# Side-chain changes in a minibinder against CDP-diacylglycerol--glycerol-3-phosphate 3-phosphatidyltransferase

The target, CDP-diacylglycerol--glycerol-3-phosphate 3-phosphatidyltransferase from Neoptera, possibly a single domain of it: MGGADNRKCANADTMIFPLVEMGELGLHQDSEVTRHLLESAQDGSTVHLSSGYFNLTQDYIDCLLHRSSANYHILMAHPTANGFYGAKGLAGGIPAAYTLLATRFLGHIQRADQESRVFVYEFQRPGWTFHSKGLWYSPPGSMLPALTLVGSSNFGARSVSRDLETQVAILTSNPELQQNFANERDQLFSRGTLFTQNIISKPERMVPFWVHGVARLFRNYF

The starting minibinder, of 66 residues: MIDYFEIFSKALKGKNPEKKVKILNEFFSEAIKEFIKLAKNPSKEEFAKFAKKQEEKLKKVLKKIK

A model of the two together, with the target as the first chain:
């Protein structure tokens, strides 16, 4: 009685792809897939991105701002939600280094006149470290994600060139599954505060000069 | 349902894993690109056609890696 199994495959409403990033072996599946998604996401679509270690590579930034017309909502960790918060030595500067990189990105958005299309948020929940990594793609005319990436990728230079990363791509036409992904997305983003020039102008958010050195030293590790 | 994880695992354990995984990654990337180019959220029928097309393409890919 094998017919039922074959029939289920023929009528699938969901596909699940493994995406493996193995930079040391020259395997860049995760970064290539993400870049192709961003390049292909066109007018009327919406992309939600979540990364605990916000450091978009220049290639991703160029894609977001110049090769895509989708709406982008990007969630990053507030410094107090970063896993290195309070660490000793140079590692203690890592949360502020990520803030510096996010500030540079905000500048890129402004210079490209894309503030009405690309939004950056800081996640903060007292007592929580932000580890969420994901991507939700909502096709034109819908806010329900038809493609979701789940995994450990940070969408940064470290993920692209240095570390083994794994993700799962979930492609689905199942409206209940899409709604579940949307609920998870919305719950996460509900803790996000829009990252603006007003925030980075506050004295408590000033990035110390030595942190510029940390950011330069570890540019390919973020 | 095709177990893409098992296919990927076998490619990693076999000969020339970097080449085989690169070919599989290209397949996944193209499939995702095709999916995103759909104009709307696909109906169940449209998704089933897409899935069947990807299965047929996968048969050709498996010949290249084995």

The site is largely nonpolar. It comprises a target strand running from T14 to V20, strand residues including Y137, L147 and L171, and a helix bearing V33, H36 and L37. The binder's first helix lies near target P18, its second crosses F17 and L147, and its third covers M15.

Every structure and effect reported here is computed rather than measured. Each candidate is built on, and compared with, the best design so far, called the template. Changes always refer to binder positions.

## Candidate 1: I32E and E55N

Given I32E and E55N, the candidate is expected to bind far less well than the template. In the second helix, I32 rests against target F17 and L147. The glutamate keeps F17 and hydrogen-bonds to target H36, but loses L147, and the binder shifts. Position 55 makes no lasting contact in either form, so a charge on this nonpolar patch is the likelier cause.

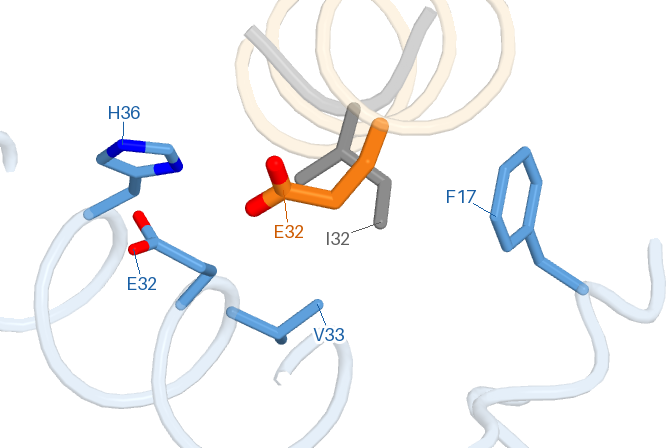
I32E near target F17, V33 and H36, with the old binder laid onto the new pose, the old side chain gray, the new one orange and target residues blue. Here and below, any dashes link polar atoms that lie close in one sampled model; the description keeps to bonds found in a majority of the models.

## Candidate 2: A39L

A39L is likely a major setback. The alanine, in the loop after the second helix, only grazes target P140. Leucine reaches target Y137 and A146, while binder N41 loses its hydrogen bond to target Q178. Despite the added contacts, the loop may have too little room for a large side chain.

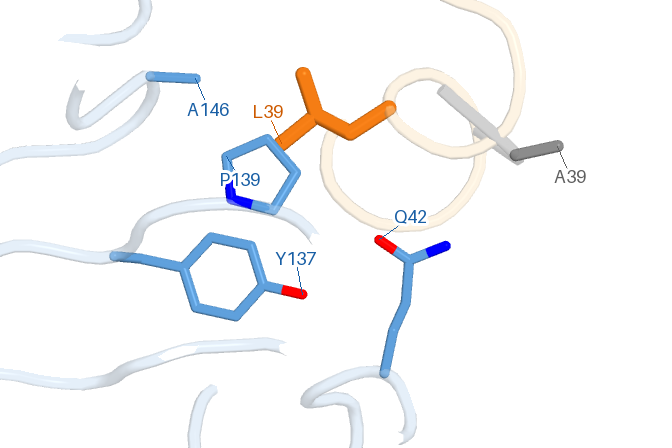
A39L near target Y137, P139 and A146, with the old binder laid onto the new pose.

## Candidate 3: F47I and F50K

Applied together, F47I and F50K are predicted to be highly detrimental to binding. Both phenylalanines belong to the third helix and contact target M15 and L171. Isoleucine gives up target A12 and M15, lysine finds no stable partner, and the binder moves. The loss of aromatic cover plausibly matters, though the two changes cannot be separated.

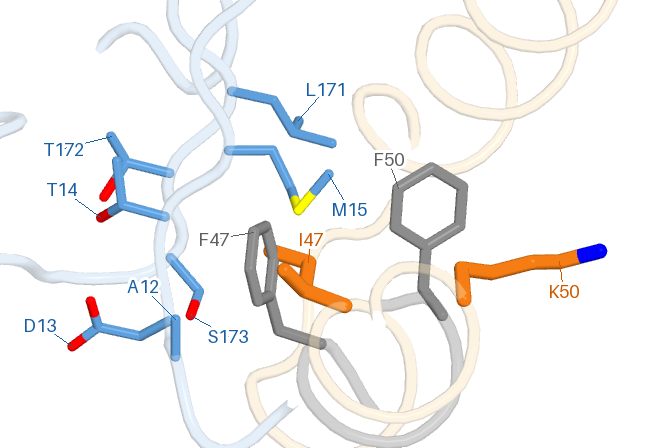
F47I and F50K beside target A12 to M15 and L171 to S173.

## Candidate 4: K40W

With K40W, predicted affinity is sharply diminished. The loop lysine lightly brushes target P139 and P140, whereas tryptophan settles against P139. The contact between binder F5 and target I16 disappears, as does binder N41's bond to target Q178. The bulky ring may disturb the loop, but the contacts do not explain so large an effect.

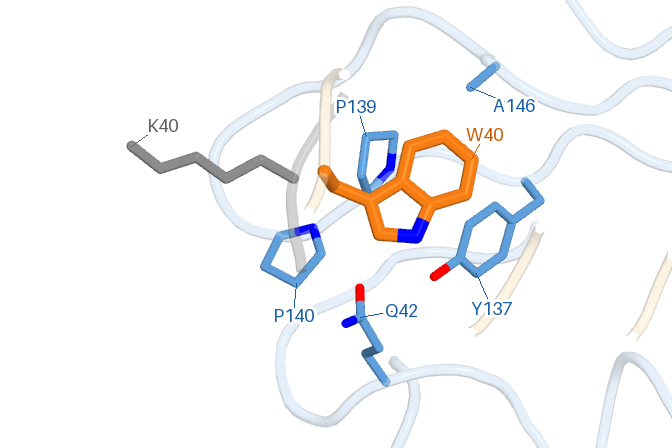
K40W beside target Y137, P139 and P140.

## Candidate 5: I32K and A48H

As a result of I32K and A48H, much of the predicted affinity is lost. No reliable placement of the binder emerges, so the new contacts are unknown. A48, in the third helix, only skims target A12, while I32 lies on target F17 and L147. Both charges tried at position 32 accompany large losses, suggesting a need for a nonpolar residue, although neither is tested alone.

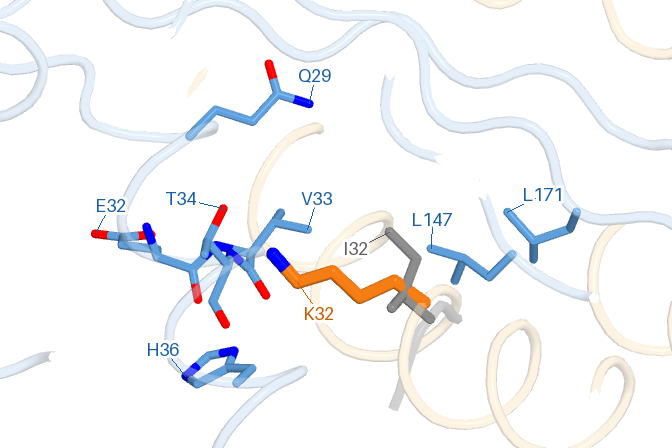
I32K near target V33, H36 and L147, with the candidate laid onto the earlier design's pose.

## Candidate 6: E26K

Should the binder carry E26K, its affinity is expected to hold steady. Neither side chain at this second-helix position engages the target consistently, which probably explains why the charge can be reversed. Neighbouring binder N25 trades its hydrogen bond to target Q29 for one to the backbone of target V20.

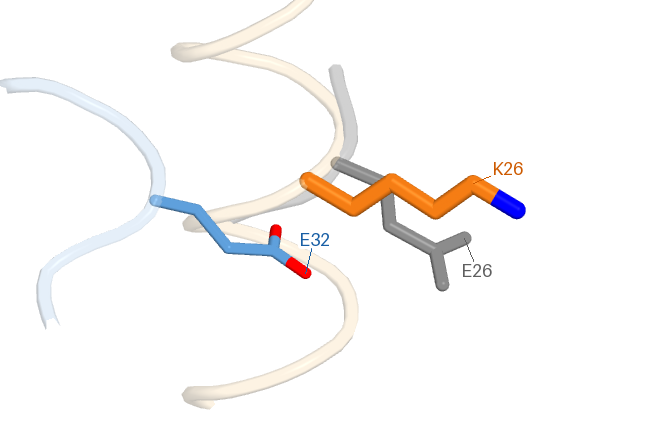
E26K near target E32.

## Candidate 7: I2N

Given I2N, the candidate is expected to match the template in binding. Neither residue at this N-terminal position holds on to the target, so a polar side chain appears to cost little. Binder V21 and N25 pick up contacts with target V20, without evident benefit.

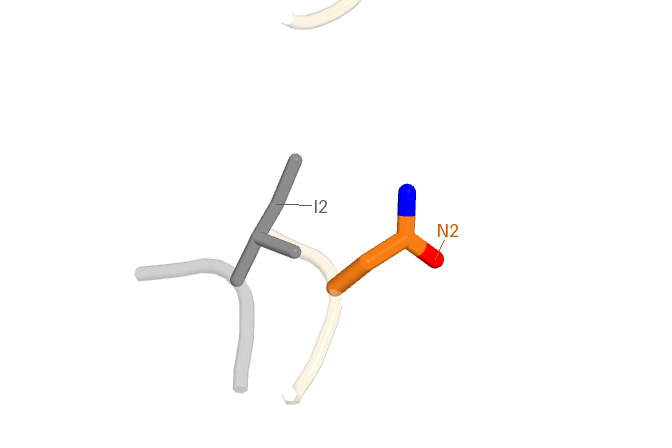
I2N, with no target residue close enough to be drawn.

## Candidate 8: I36N

I36N is likely a severe setback, and the binder can no longer be placed with confidence. In the second helix, I36 nestles among target L37, S40, Y137 and L147, and its backbone hydrogen-bonds to Y137. Asparagine is similar in size but polar, so this isolated change suggests that the pocket needs a hydrophobic side chain.

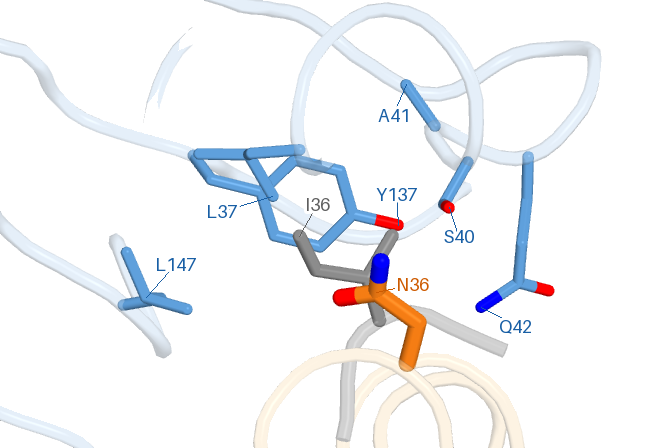
I36N among target L37, S40, Y137 and L147.

## Candidate 9: F5D and P42L

Applied to this binder, F5D and P42L are predicted to be neutral for binding. Aspartate abandons the first-helix contacts of F5 with target I16, F17, P18 and V168, while leucine in the loop meets target S173 more fully than proline does. Either F5 contributes little or gains elsewhere compensate. Binder N41 again loses its bond to target Q178, so that loss alone is unlikely to explain the earlier setbacks.

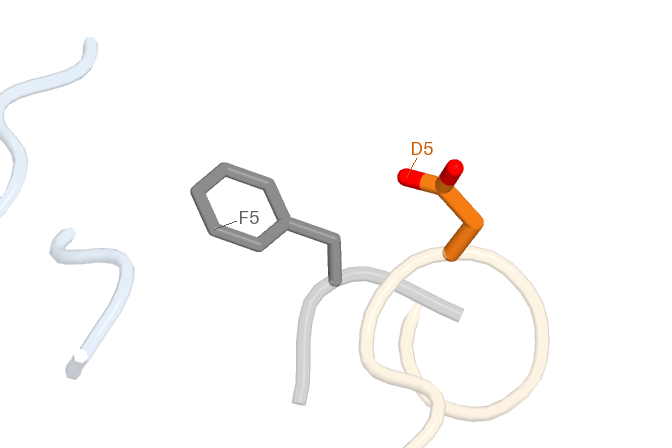
F5D, with the old binder laid onto the new pose and no target residue close enough to be drawn.

## Candidate 10: V21R and F47Y

With V21R and F47Y, modelled affinity falls well below the template's. In the second helix, arginine exchanges valine's contact with target L27 for V20 and M22. Tyrosine keeps most of the partners of F47, loses target T172, and hydrogen-bonds to the backbone of target T14, M15 and L171. Burying a hydroxyl may cost more than these bonds return, or the arginine may suit its nonpolar neighbours poorly.

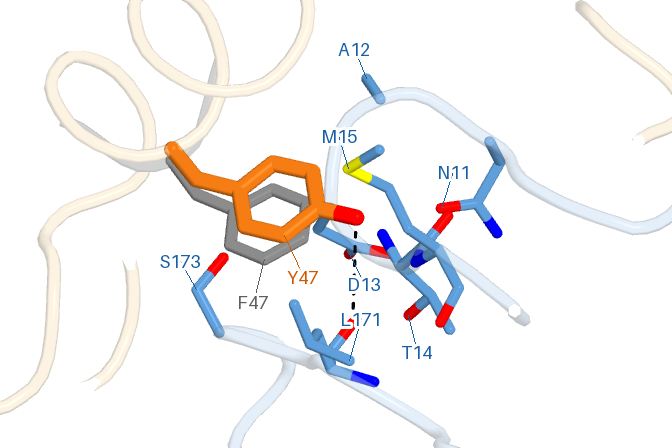
F47Y beside target T14, M15, L171 and S173.

## Candidate 11: M1S and Y4D

As a result of M1S and Y4D, predicted affinity is neither gained nor lost. Serine gives up methionine's contact with target C9 and only grazes I16. Aspartate, in the first helix, keeps target P18 but loses tyrosine's contacts with M15 and F17. This end of the binder appears forgiving, even though it touches the target.

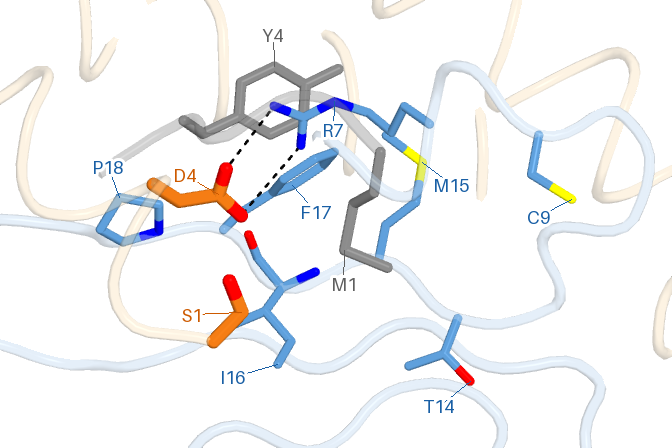
M1S and Y4D near target C9, M15, F17 and P18.

## Candidate 12: F47L

Should the binder carry F47L, its affinity is expected to fall steeply. Leucine retains target D13 and L171 to S173 but loses A12, T14 and M15, and the binder shifts. Because this change stands alone, it indicates that hydrophobicity is not enough here. The broad, flat ring is probably needed to span both stretches of the target.

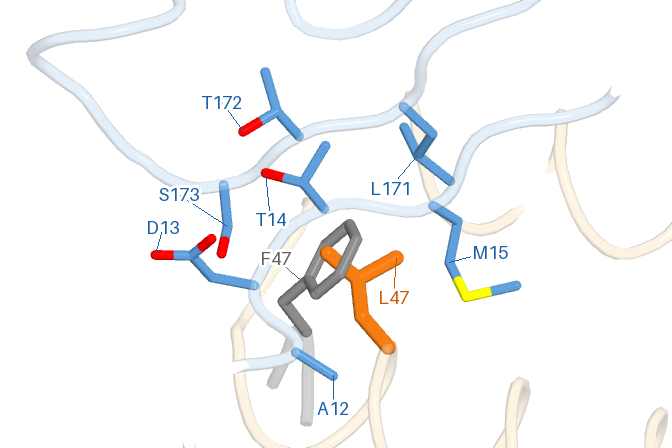
F47L between target A12 to M15 and L171 to S173.

## Candidate 13: Y4W and F47R

Given Y4W and F47R, the candidate is expected to fall far short of the template in binding. Tryptophan keeps target F17 and P18, loses M15, and hydrogen-bonds to the backbone of I16. Arginine retains only target S173 of the phenylalanine's partners. Since position 4 tolerates aspartate in candidate 11, the vacated site at 47 is the more probable cause.

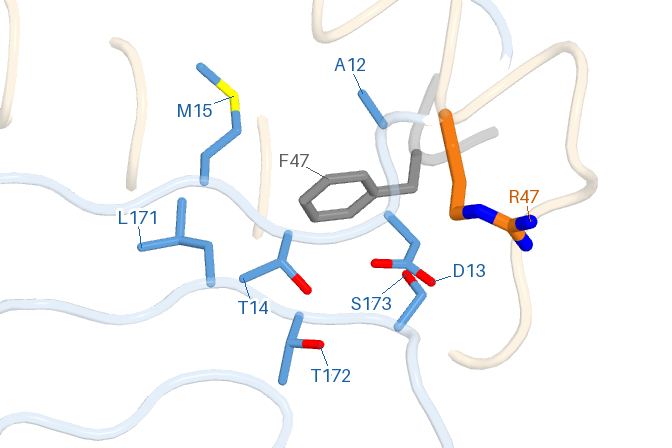
F47R near target M15, L171 and S173.

## Candidate 14: N25Q

N25Q is likely an improvement, and this candidate becomes the template. In the second helix, asparagine touches and hydrogen-bonds to target Q29. Glutamine, one methylene longer, bonds to the backbone of target P18 and V20 and lies against L19, V20 and Q29. Asparagine also reaches V20 in some neutral candidates, so the advantage may lie in engaging both backbone positions at once.

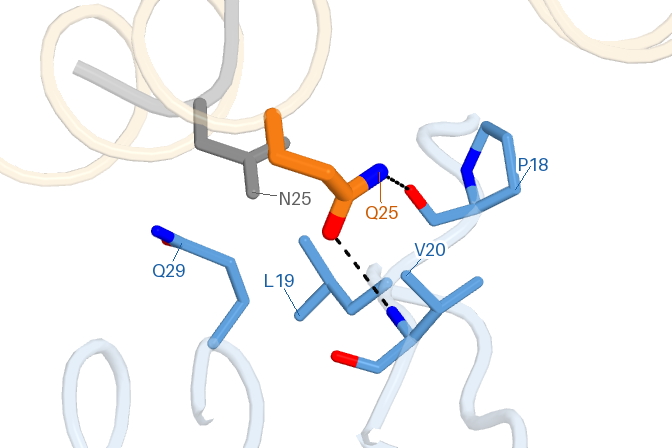
N25Q beside target P18, L19, V20 and Q29.

## Candidate 15: F28W and K52Y

Applied to the new template, F28W and K52Y are predicted to leave binding about the same. Tryptophan preserves the second-helix contacts with target F17 and P18 and adds a hydrogen bond to the P18 backbone. Position 52, in the third helix, stays clear of the target. Backbone bonds from binder I36 and L38 to target Q42 disappear, perhaps offsetting any gain. Neither change is kept.

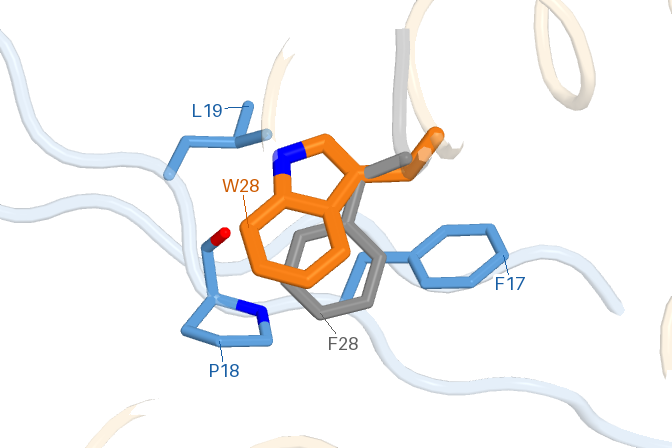
F28W beside target F17, P18 and L19.

## Candidate 16: S43K and F47N

With S43K and F47N, predicted affinity is greatly reduced, and no dependable arrangement of the complex is found. In the template, loop residue S43 scarcely meets target S173, whereas F47 bridges target D13 to M15 and L171 to S173. A small polar amide is unlikely to replace that ring, although the lysine may contribute to the loss.

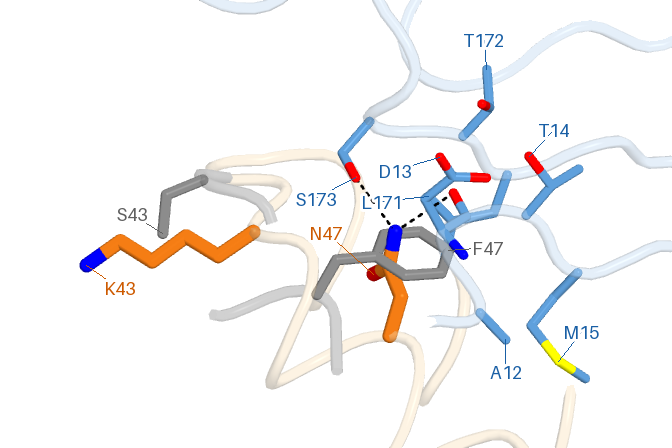
F47N and S43K near target T14, M15, L171 and S173.

## Candidate 17: F35L and A51V

As a result of F35L and A51V, a large loss of affinity is predicted, and the binder's position becomes uncertain. F35, in the second helix, covers target A146, L147 and L171, while A51, in the third, sits against target M15. Leucine may underfill the first site, or branched valine may crowd the second.

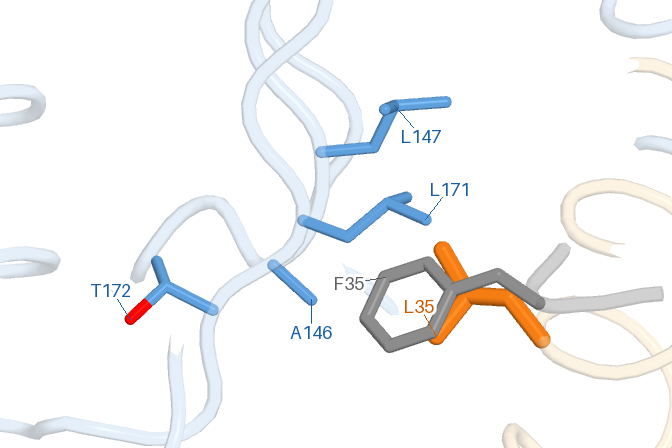
F35L beside target A146, L147 and L171.

## Candidate 18: F5I and A39G

Should the binder carry F5I and A39G, its affinity is expected to rise, and both changes enter the template. Isoleucine keeps target I16 and P18 and exchanges V168 for F155. Glycine, like alanine, only skims target Q42 and P140. A better nonpolar fit at 5 or greater loop freedom at 39 could be responsible, but neither change is tested alone.

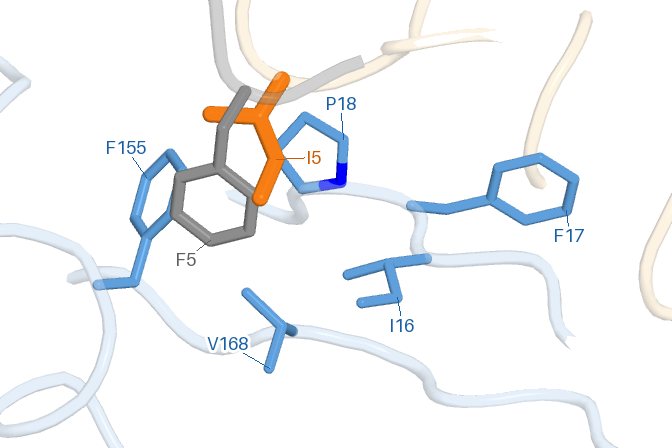
F5I among target I16, P18, F155 and V168.

## What the predictions favor

The best design carries F5I, N25Q and A39G, and is predicted to bind better than the starting design, with a confidently modelled interface.

Its sequence: MIDYIEIFSKALKGKNPEKKVKILQEFFSEAIKEFIKLGKNPSKEEFAKFAKKQEEKLKKVLKKIK

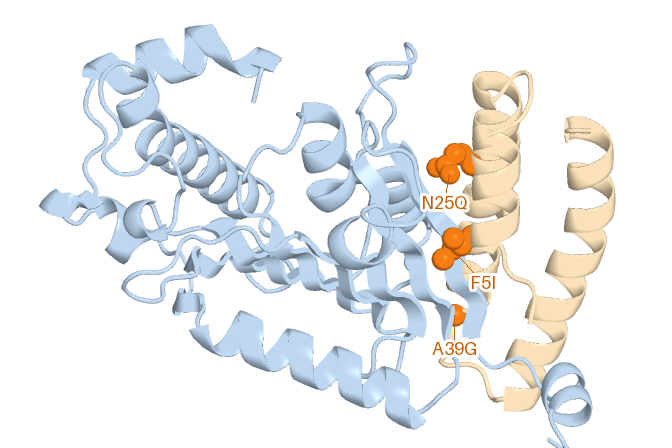
The final complex, with the target pale blue, the binder pale orange and side chains that differ from the start as orange spheres.

The predictions favor a hydrophobic core on the binder's second and third helices. The firmest evidence is for phenylalanine at 47, between target M15 and L171, and isoleucine at 36, against target L37, Y137 and L147. Paired changes also support keeping binder I32, F35 and F50 on the surface formed by target M15, F17, L147 and L171. Beside this core, glutamine at 25 suits the backbone of target P18 and V20, and position 28 accepts either phenylalanine or tryptophan.

The binder's N-terminal region and positions 26 and 52 appear permissive, and isoleucine at 5 is favored in combination with glycine at 39. The changes to avoid are polar or charged residues in the core, any of the tested replacements for F47, leucine at 39 and tryptophan at 40. Added contacts or hydrogen bonds do not by themselves raise predicted affinity, and the favored designs keep the nonpolar core intact.